The target is poly(3-hydroxyalkanoate) polymerase subunit PhaE from Bacillaceae.

Target sequence: MNAQTENTKETKENSNSDKTELISQLEKQVSVAVWIQFIGQIMEAFYLSKIMLIDEEVRSDANERQILLGAWIQTMGQFLESIGTTKQVLTDEERLTLEAQEITNLGDWLQSLGLVLESNAGTQIILEEKKKELVPTEEFLP

Starting minibinder sequence: MSVIDKIPVVVGEILVVFDDDDITADEAYRRLQRTIDEVLADGDLDDDDQEYLESILDSLKSVVVAFVAAQNALDDSN

Predicted structure:
């Protein structure tokens, strides 16, 4: 009689190890994607700041200033998410993983706050432009 | 120290690139690659963490250089 059951167990254990390694690689790819989002967010906030510096009509508009504030809050939140997701990749300990998830989640909350500020200001700009029946002055809503 | 401590060094150089209105894509590539090479040369990381850090930094460099190249092309068309 052969030991077919023992061979099946070893194959199943190797298959589970392969899945664990694949998930680990995918988690690394997710963290890279989050870092790319952070660079895109810095670019957005940075160039919105440059627009504010050269266009007095934008600079004097409270809603446009709120959009810029929201963009920077969102950028800070994206940074924390990037740090938190990388920390999750780097640690195997359950307690340290939870701490990294708390940082990630704080980042998500800051991004949400920033977007609420941007969306509120964007809504006000649209309503004001509809009342004027003029070409909107808002070039881009992120 | 870990991967986390090394990434902000390169992010700082990326901000310098964004602040330089006259930078070319070739200059951005060389500056970022030099900083990446310096960060990777420390030798404190195991092979897996080193490979992971390199993948992050190379991806960020590629995105930034592509953006600078696009800016250079727009400036030349004006």
């Amino acid at each position: 009689m052969n030991a077919q059951t023992e061979n099946t167990k070893e194959t199943k254990e190797n298959s589970n190890s392969d899945k664990t390694e694949l998930i680990s690689q995918l988690e690394k790819q997710v963290s890279v994607a989050v870092w790319i989002q952070f660079i895109g967010q810095i670019m957005e906030a940075f160039y919105l700041s440059k627009i504010m510096l050269i266009d007095e009509e934008v600079r004097s508009d409270a809603n446009e200033r709120q959009i810029l504030l929201g963009a920077w809050i969102q950028t800070m939140g994206q940074f924390l998410e990037s740090i938190g997701t990388t920390k999750q990749v780097l640690t195997d300990e359950e307690r340290l993983t939870l701490e990294a998830q708390e940082i990630t989640n704080l980042g998500d909350w800051l991004q949400s706050l920033g977007l609420v500020l941007e969306s509120n200001a964007g809504t006000q700009i649209i309503l004001e432009e509809k009342k004027k029946e003029l070409v909107p002055t808002e070039e881009f809503l992120p | 120290m870990s991967v986390i401590d090394k990434i902000p060094v390169v992010v700082g150089e990326i901000l310098v690139v964004f602040d330089d209105d006259d930078i070319t894509a070739d200059e951005a590539y060389r500056r970022l690659q030099r900083t990446i090479d310096e960060v990777l040369a420390d030798g404190d990381l195991d092979d897996d963490d080193q490979e992971y850090l390199e993948s992050i930094l190379d991806s960020l460099k590629s995105v930034v250089v592509a953006f600078v190249a696009a800016q250079n092309a727009l400036d030349d068309s004006n």

All structures and outcomes described here are predictions from a structural model, plausible but untested by experiment.

## Variant 1: position 52

The binder bearing tyrosine 52 to tryptophan is predicted to engage the target far less tightly than the starting design, which serves as the reference. Tyr52, on helix 3, packs against target Lys28, Thr86, Val89 and Leu90 and hydrogen-bonds to Ser31. With tryptophan, the model finds no reliable binding pose. The larger ring, which lacks the hydroxyl, probably fits this site poorly.

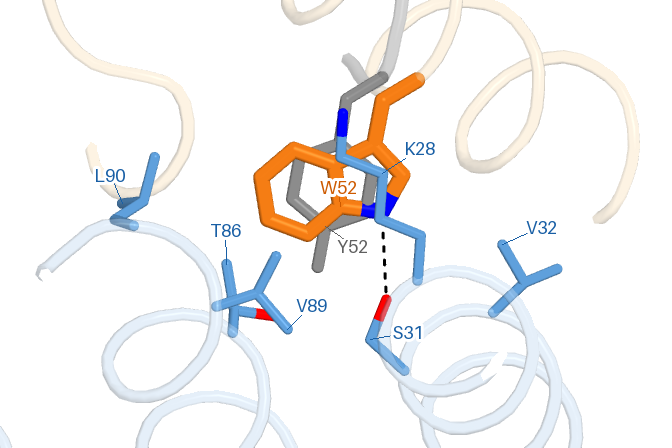
Tyrosine 52 (gray) to tryptophan (orange), with target Lys28, Ser31, Val32, Thr86, Val89 and Leu90 in blue. These views use one predicted model apiece and draw its polar contacts as dashes; only those that persist from model to model count as bonds in the text.

## Variant 2: positions 52 and 60

Mutating tyrosine 52 to arginine and leucine 60 to serine greatly reduces predicted engagement. Leu60, also on helix 3, rests against target Trp35, Ile36 and Ile39. The variant cannot be placed confidently, perhaps because two largely hydrophobic contacts receive polar side chains at once.

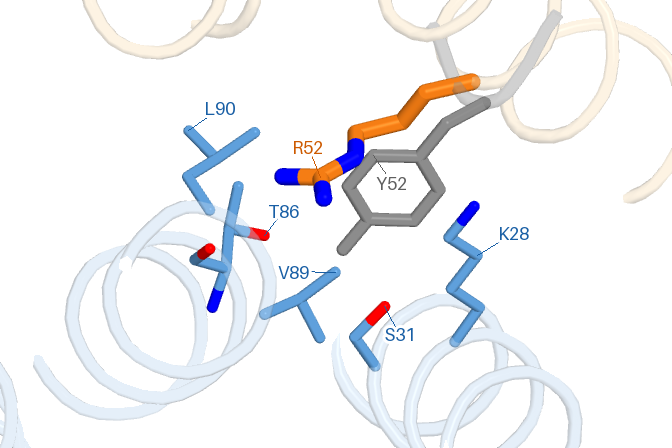
Tyrosine 52 to arginine, overlaid on the reference pose near target Lys28, Ser31 and Thr86.

## Variant 3: positions 15, 55 and 60

For leucine 15 to isoleucine, serine 55 to histidine and leucine 60 to glutamine, the model expects binding to fall. In the reference, Leu15 on helix 1 meets target Ile42, and Ser55 on helix 3 grazes target Val32. The new pose is uncertain. Glutamine may suit the hydrophobic patch around target Trp35 poorly, but its effect is not isolated.

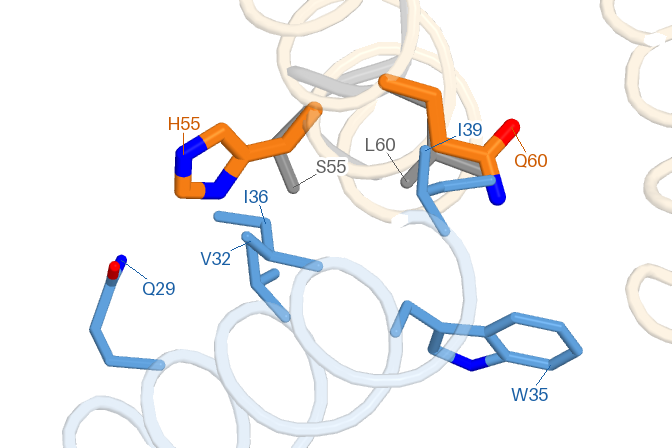
Leucine 60 to glutamine and serine 55 to histidine, near target Val32, Trp35, Ile36 and Ile39.

## Variant 4: position 56

With isoleucine 56 to phenylalanine, the design is predicted to be a much weaker binder. Ile56 on helix 3 lies against target Trp35. No convincing complex emerges with phenylalanine, suggesting too little room for a rigid ring.

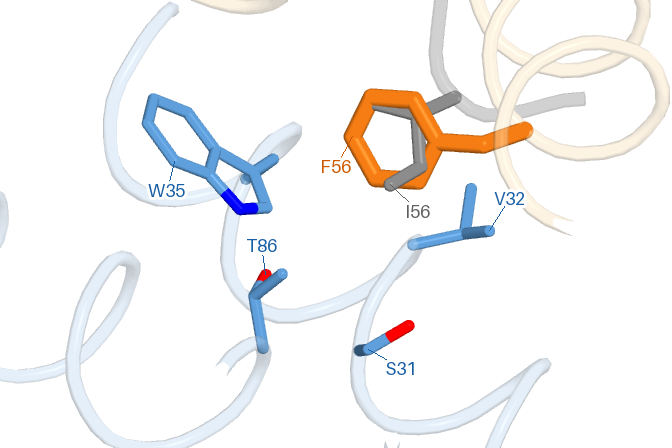
Isoleucine 56 to phenylalanine, beside target Ser31, Val32, Trp35 and Thr86.

## Variant 5: position 18

The binder bearing phenylalanine 18 to tryptophan is modelled to engage less tightly than the reference. Phe18 on helix 1 contacts target Met43 and Phe46. Tryptophan keeps Met43 but trades Phe46 for Ile39 and Tyr47, while the salt bridge to target Lys50 passes from binder Asp21 to Asp19. The extra bulk apparently forces a less favorable arrangement.

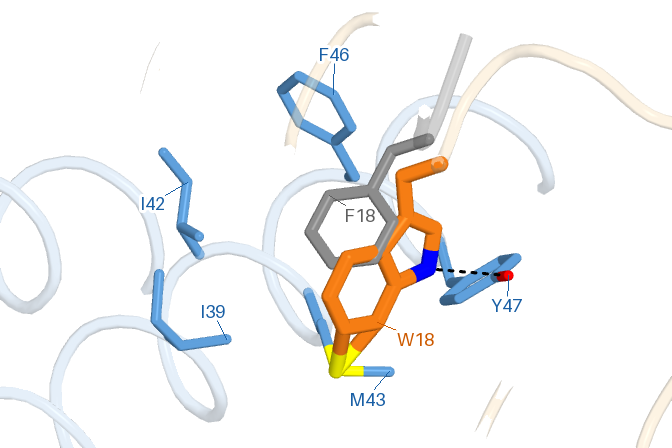
Phenylalanine 18 to tryptophan, among target Ile39, Met43, Phe46 and Tyr47.

## Variant 6: position 64

Mutating valine 64 to leucine reduces computed engagement. Val64 on helix 3 only brushes target Ile39, and the longer leucine makes no lasting target contact. So small a change in contacts does not readily explain the loss.

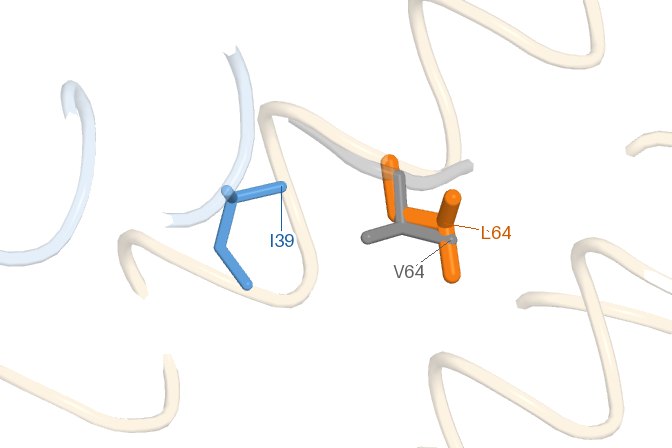
Valine 64 to leucine, near target Ile39.

## Variant 7: position 18

For phenylalanine 18 to tyrosine, the model expects binding to hold roughly level. The ring still meets target Met43 and Phe46. Tyr18 also hydrogen-bonds to the backbone of target Ile39 and, through its own backbone, to target Tyr47. The cost of burying a hydroxyl may offset these gains, and the reference keeps phenylalanine.

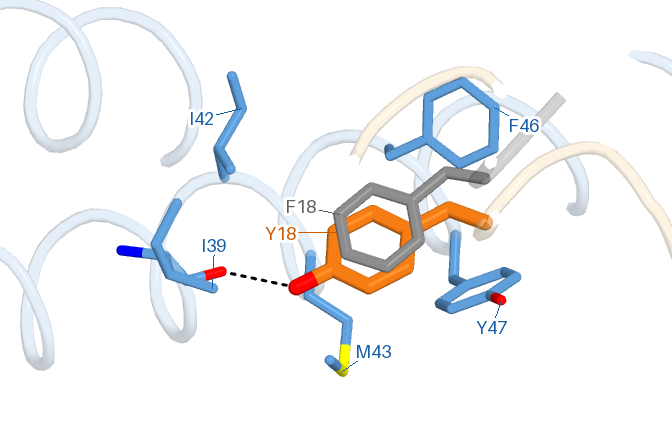
Phenylalanine 18 to tyrosine, among target Ile39, Met43, Phe46 and Tyr47.

## Variant 8: positions 9, 70 and 75

With valine 9 to glutamate, alanine 70 to valine and aspartate 75 to asparagine, the design is predicted to be a weaker binder. Val9 lies on helix 1 and the others on helix 3. None steadily touches the target, so contacts explain neither the loss nor the variant's uncertain pose.

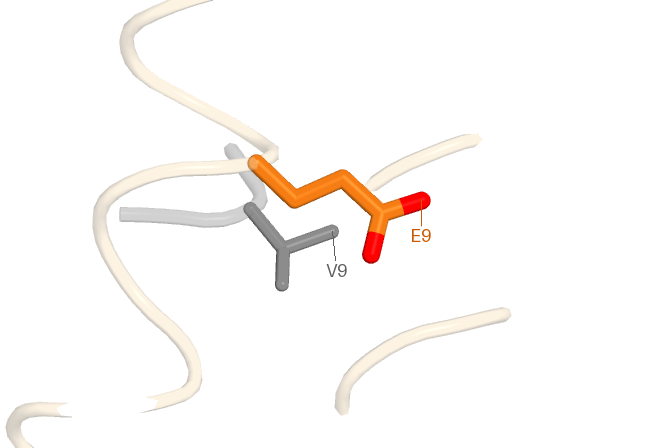
Valine 9 to glutamate, with no target residue close enough to draw.

## Variant 9: positions 14 and 18

The binder bearing isoleucine 14 to arginine and phenylalanine 18 to leucine is expected to engage far less tightly. Ile14 on helix 1 contacts target Ile39 in the reference, whereas the variant has no dependable pose. A charge beside that hydrophobic residue is a plausible cause, although the two mutations are not separated here.

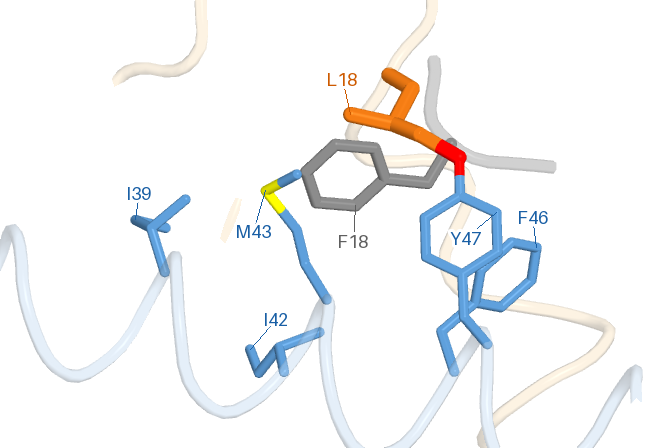
Phenylalanine 18 to leucine, near target Ile39, Met43 and Phe46.

## Variant 10: positions 11, 56 and 60

Mutating valine 11 to isoleucine, isoleucine 56 to valine and leucine 60 to tyrosine sharply reduces predicted engagement. Val11 on helix 1 meets target Phe38, while Ile56 and Leu60 share target Trp35. The model cannot settle on a complex, which suggests that side-chain shape matters here as well as hydrophobicity.

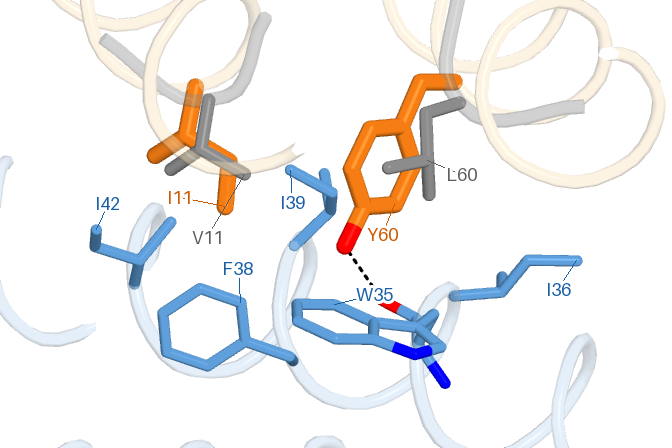
Leucine 60 to tyrosine and valine 11 to isoleucine, near target Trp35, Phe38 and Ile39.

## Variant 11: positions 7 and 11

For isoleucine 7 to glutamine and valine 11 to alanine, the model expects binding to fall steeply. The original helix 1 residues cover target Trp35 and Phe38, respectively. No reliable pose remains, probably because a polar side chain and a small one cover these rings poorly.

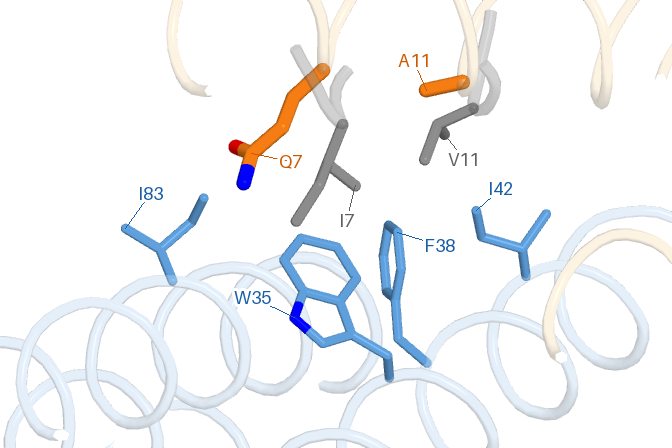
Isoleucine 7 to glutamine and valine 11 to alanine, overlaid on the reference pose near target Trp35 and Phe38.

## Variant 12: position 55

With serine 55 to glutamine, the design is predicted to be a stronger binder. Serine scarcely reaches target Val32, whereas glutamine packs against it, and binder Phe18 gains contact with target Ile39. The longer side chain seems to fill a gap. This variant becomes the reference.

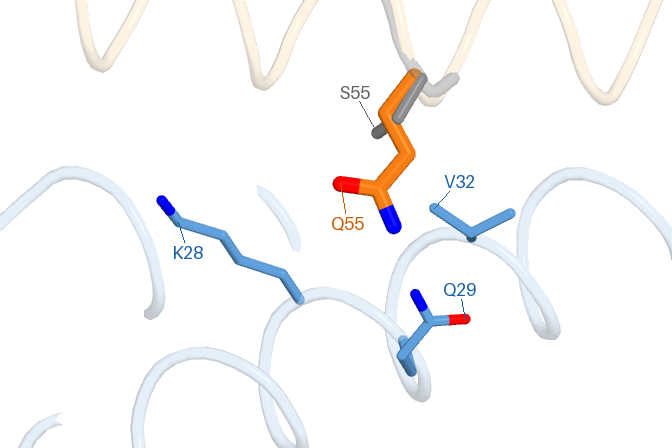
Serine 55 to glutamine, beside target Lys28, Gln29 and Val32.

## Variant 13: position 52

The binder bearing tyrosine 52 to aspartate is predicted to engage far less tightly than the new reference. Its pose is unresolved. A short, charged side chain presumably cannot replace the ring's packing against target Lys28, Thr86, Val89 and Leu90.

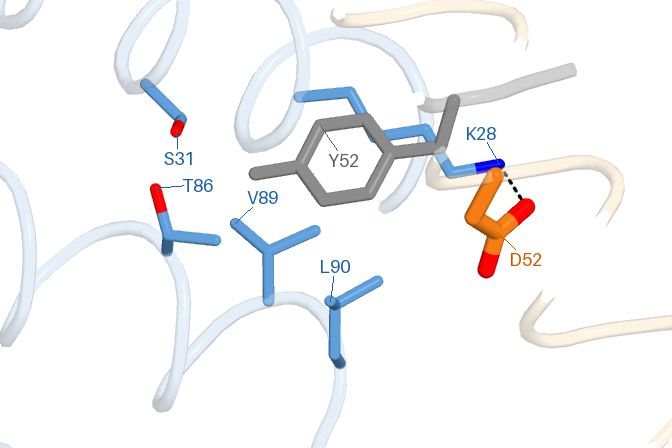
Tyrosine 52 to aspartate, among target Lys28, Ser31, Thr86, Val89 and Leu90.

## Variant 14: positions 7, 18 and 67

Mutating isoleucine 7 to methionine and phenylalanines 18 and 67 to tyrosine greatly reduces modelled engagement. Phe67 on helix 3 lies against target Met43 and Tyr47, but the variant yields no trustworthy pose. Since Tyr18 alone is tolerated in the starting design, suspicion falls on Tyr67, on Met7 beside target Trp35, or on the combination.

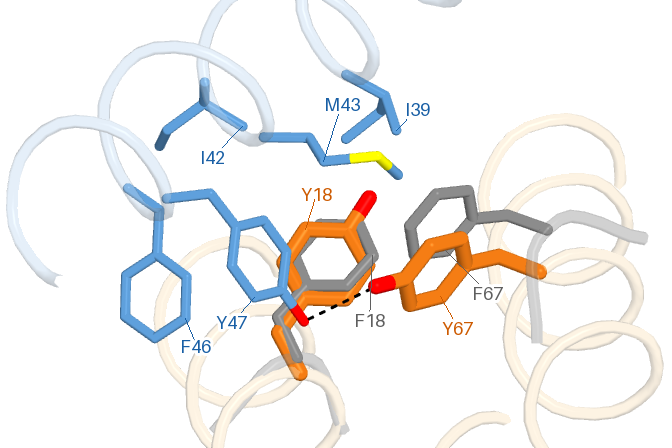
Phenylalanines 18 and 67 to tyrosine, near target Met43, Phe46 and Tyr47.

## Variant 15: positions 8, 67 and 71

For proline 8 to leucine, phenylalanine 67 to asparagine and glutamine 71 to leucine, the model expects binding to rise substantially. Pro8 has no steady target contact, whereas Leu8 reaches target Phe79; removing proline may also stabilize helix 1. Asn67 keeps contact with target Met43 and hydrogen-bonds to Tyr47. On helix 3, Leu71 only skims that tyrosine, while Gln71 has no steady partner in the current reference.

Elsewhere, binder Tyr52 adds packing with target Ser31 and a hydrogen bond to Thr86, and binder Gln55 hydrogen-bonds to target Gln29. Binder Phe18 and Val63 lose target Ile39 and Ile36, respectively. No single mutation can take the credit, and all three enter the reference.

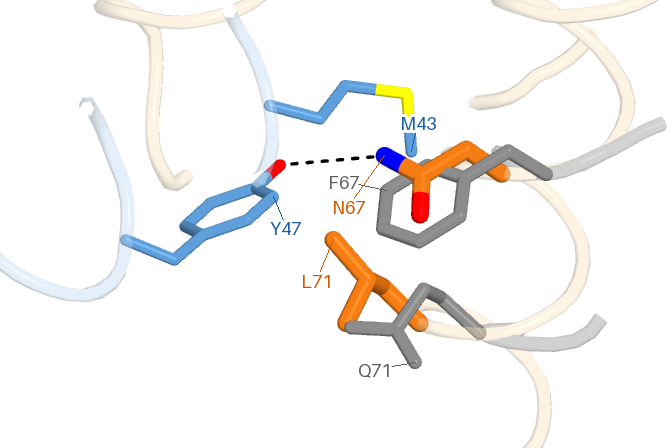
Phenylalanine 67 to asparagine and glutamine 71 to leucine, beside target Met43 and Tyr47.

## Variant 16: position 21

With aspartate 21 to proline, the design is predicted to be a weaker binder. This loop position loses its salt bridge to target Lys50, a likely cause, though proline may also reshape the loop. Binder Phe18 regains target Ile39, while binder Ile56 loses target Val32.

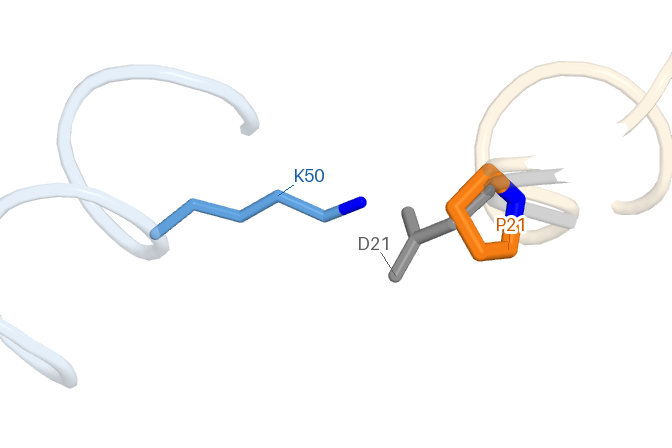
Aspartate 21 to proline, near target Lys50.

## Variant 17: position 64

The binder bearing valine 64 to glutamate is expected to engage far less tightly, and its placement is uncertain. Although valine hardly touches target Ile39, a carboxylate may be costly to bury beside that hydrophobic surface.

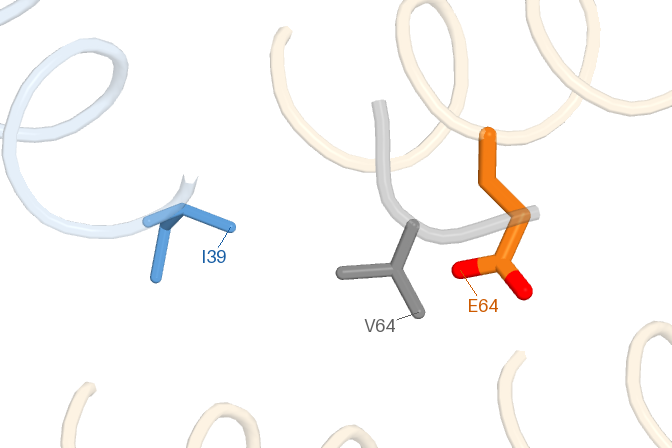
Valine 64 to glutamate, near target Ile39.

## Variant 18: positions 18 and 60

Mutating phenylalanine 18 to leucine and leucine 60 to isoleucine improves predicted engagement. Leu18 retains target Met43 and Phe46 but gives up Ile42 and a backbone hydrogen bond to Lys50. Ile60 retains target Trp35 and Ile39 but not Ile36, and binder Ile14 loses target Ile39. These losses do not explain the gain. Both mutations enter the reference, and the tolerance of Leu18 here points toward Arg14 as the problem in variant 9.

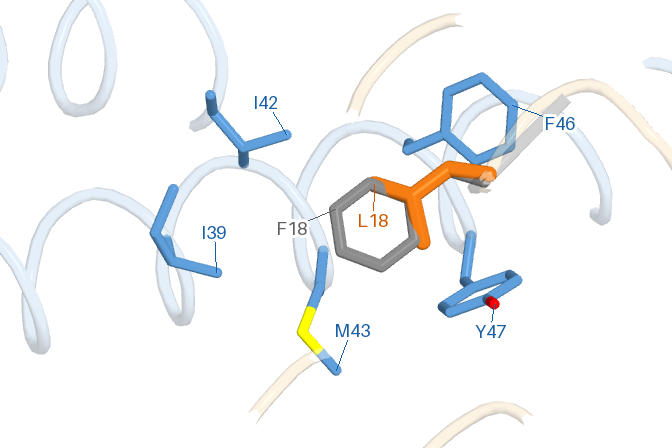
Phenylalanine 18 to leucine, among target Ile42, Met43 and Phe46.

## Variant 19: positions 4 and 67

For isoleucine 4 to glutamate and asparagine 67 to isoleucine, the model expects binding to fall sharply. Ile4 on helix 1 nestles against target Ile83, Thr86 and Lys87. The variant has no credible pose. Glutamate may disrupt that packing, and an isoleucine side chain cannot hydrogen-bond to target Tyr47, so either could contribute.

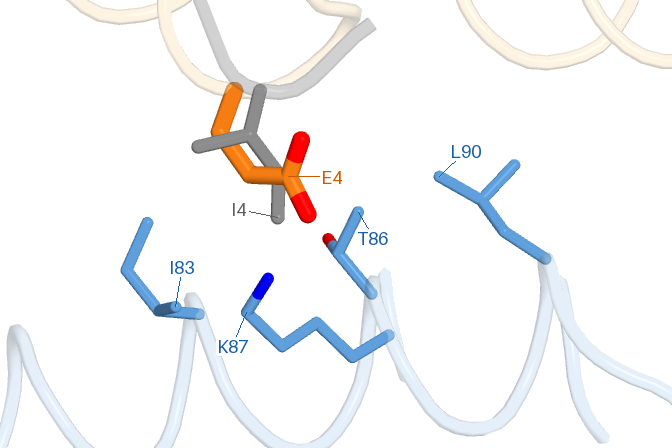
Isoleucine 4 to glutamate, near target Ile83, Thr86, Lys87 and Leu90.

## The resulting design

Variant 18 is the best overall and is predicted to bind far more strongly than the starting design. It carries the new residues Leu8, Leu18, Gln55, Ile60, Asn67 and Leu71.

Final sequence: MSVIDKILVVVGEILVVLDDDDITADEAYRRLQRTIDEVLADGDLDDDDQEYLEQILDSIKSVVVANVAALNALDDSN

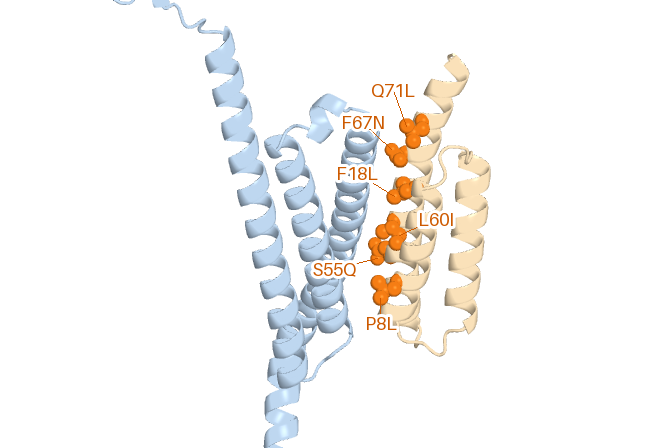
The final complex, with the target pale blue, the binder pale orange and side chains that differ from the start as orange spheres.

The predictions favor aliphatic side chains along the target's hydrophobic helices. On binder helix 1, Val3, Ile4 and Leu8 meet target Leu90, Ile83 and Phe79, while binder Ile7, Val11, Leu15 and Leu18 cover target Trp35, Phe38, Ile42, Met43 and Phe46. Helix 3 adds Ile56 and Ile60 against target Trp35, along with Tyr52, whose combination of ring and hydroxyl no tested replacement matches.

Polar binder residues are favored where they have partners: Gln55 with target Gln29 and Val32, Asn67 with target Tyr47, and Asp21 with target Lys50. The predictions disfavor replacing Tyr52 or Asp21, placing tryptophan at 18 or phenylalanine at 56, and lengthening or charging Val64. They also argue against polar or charged side chains at binder positions 4, 7, 14 and 60, although that evidence comes only from combined mutations.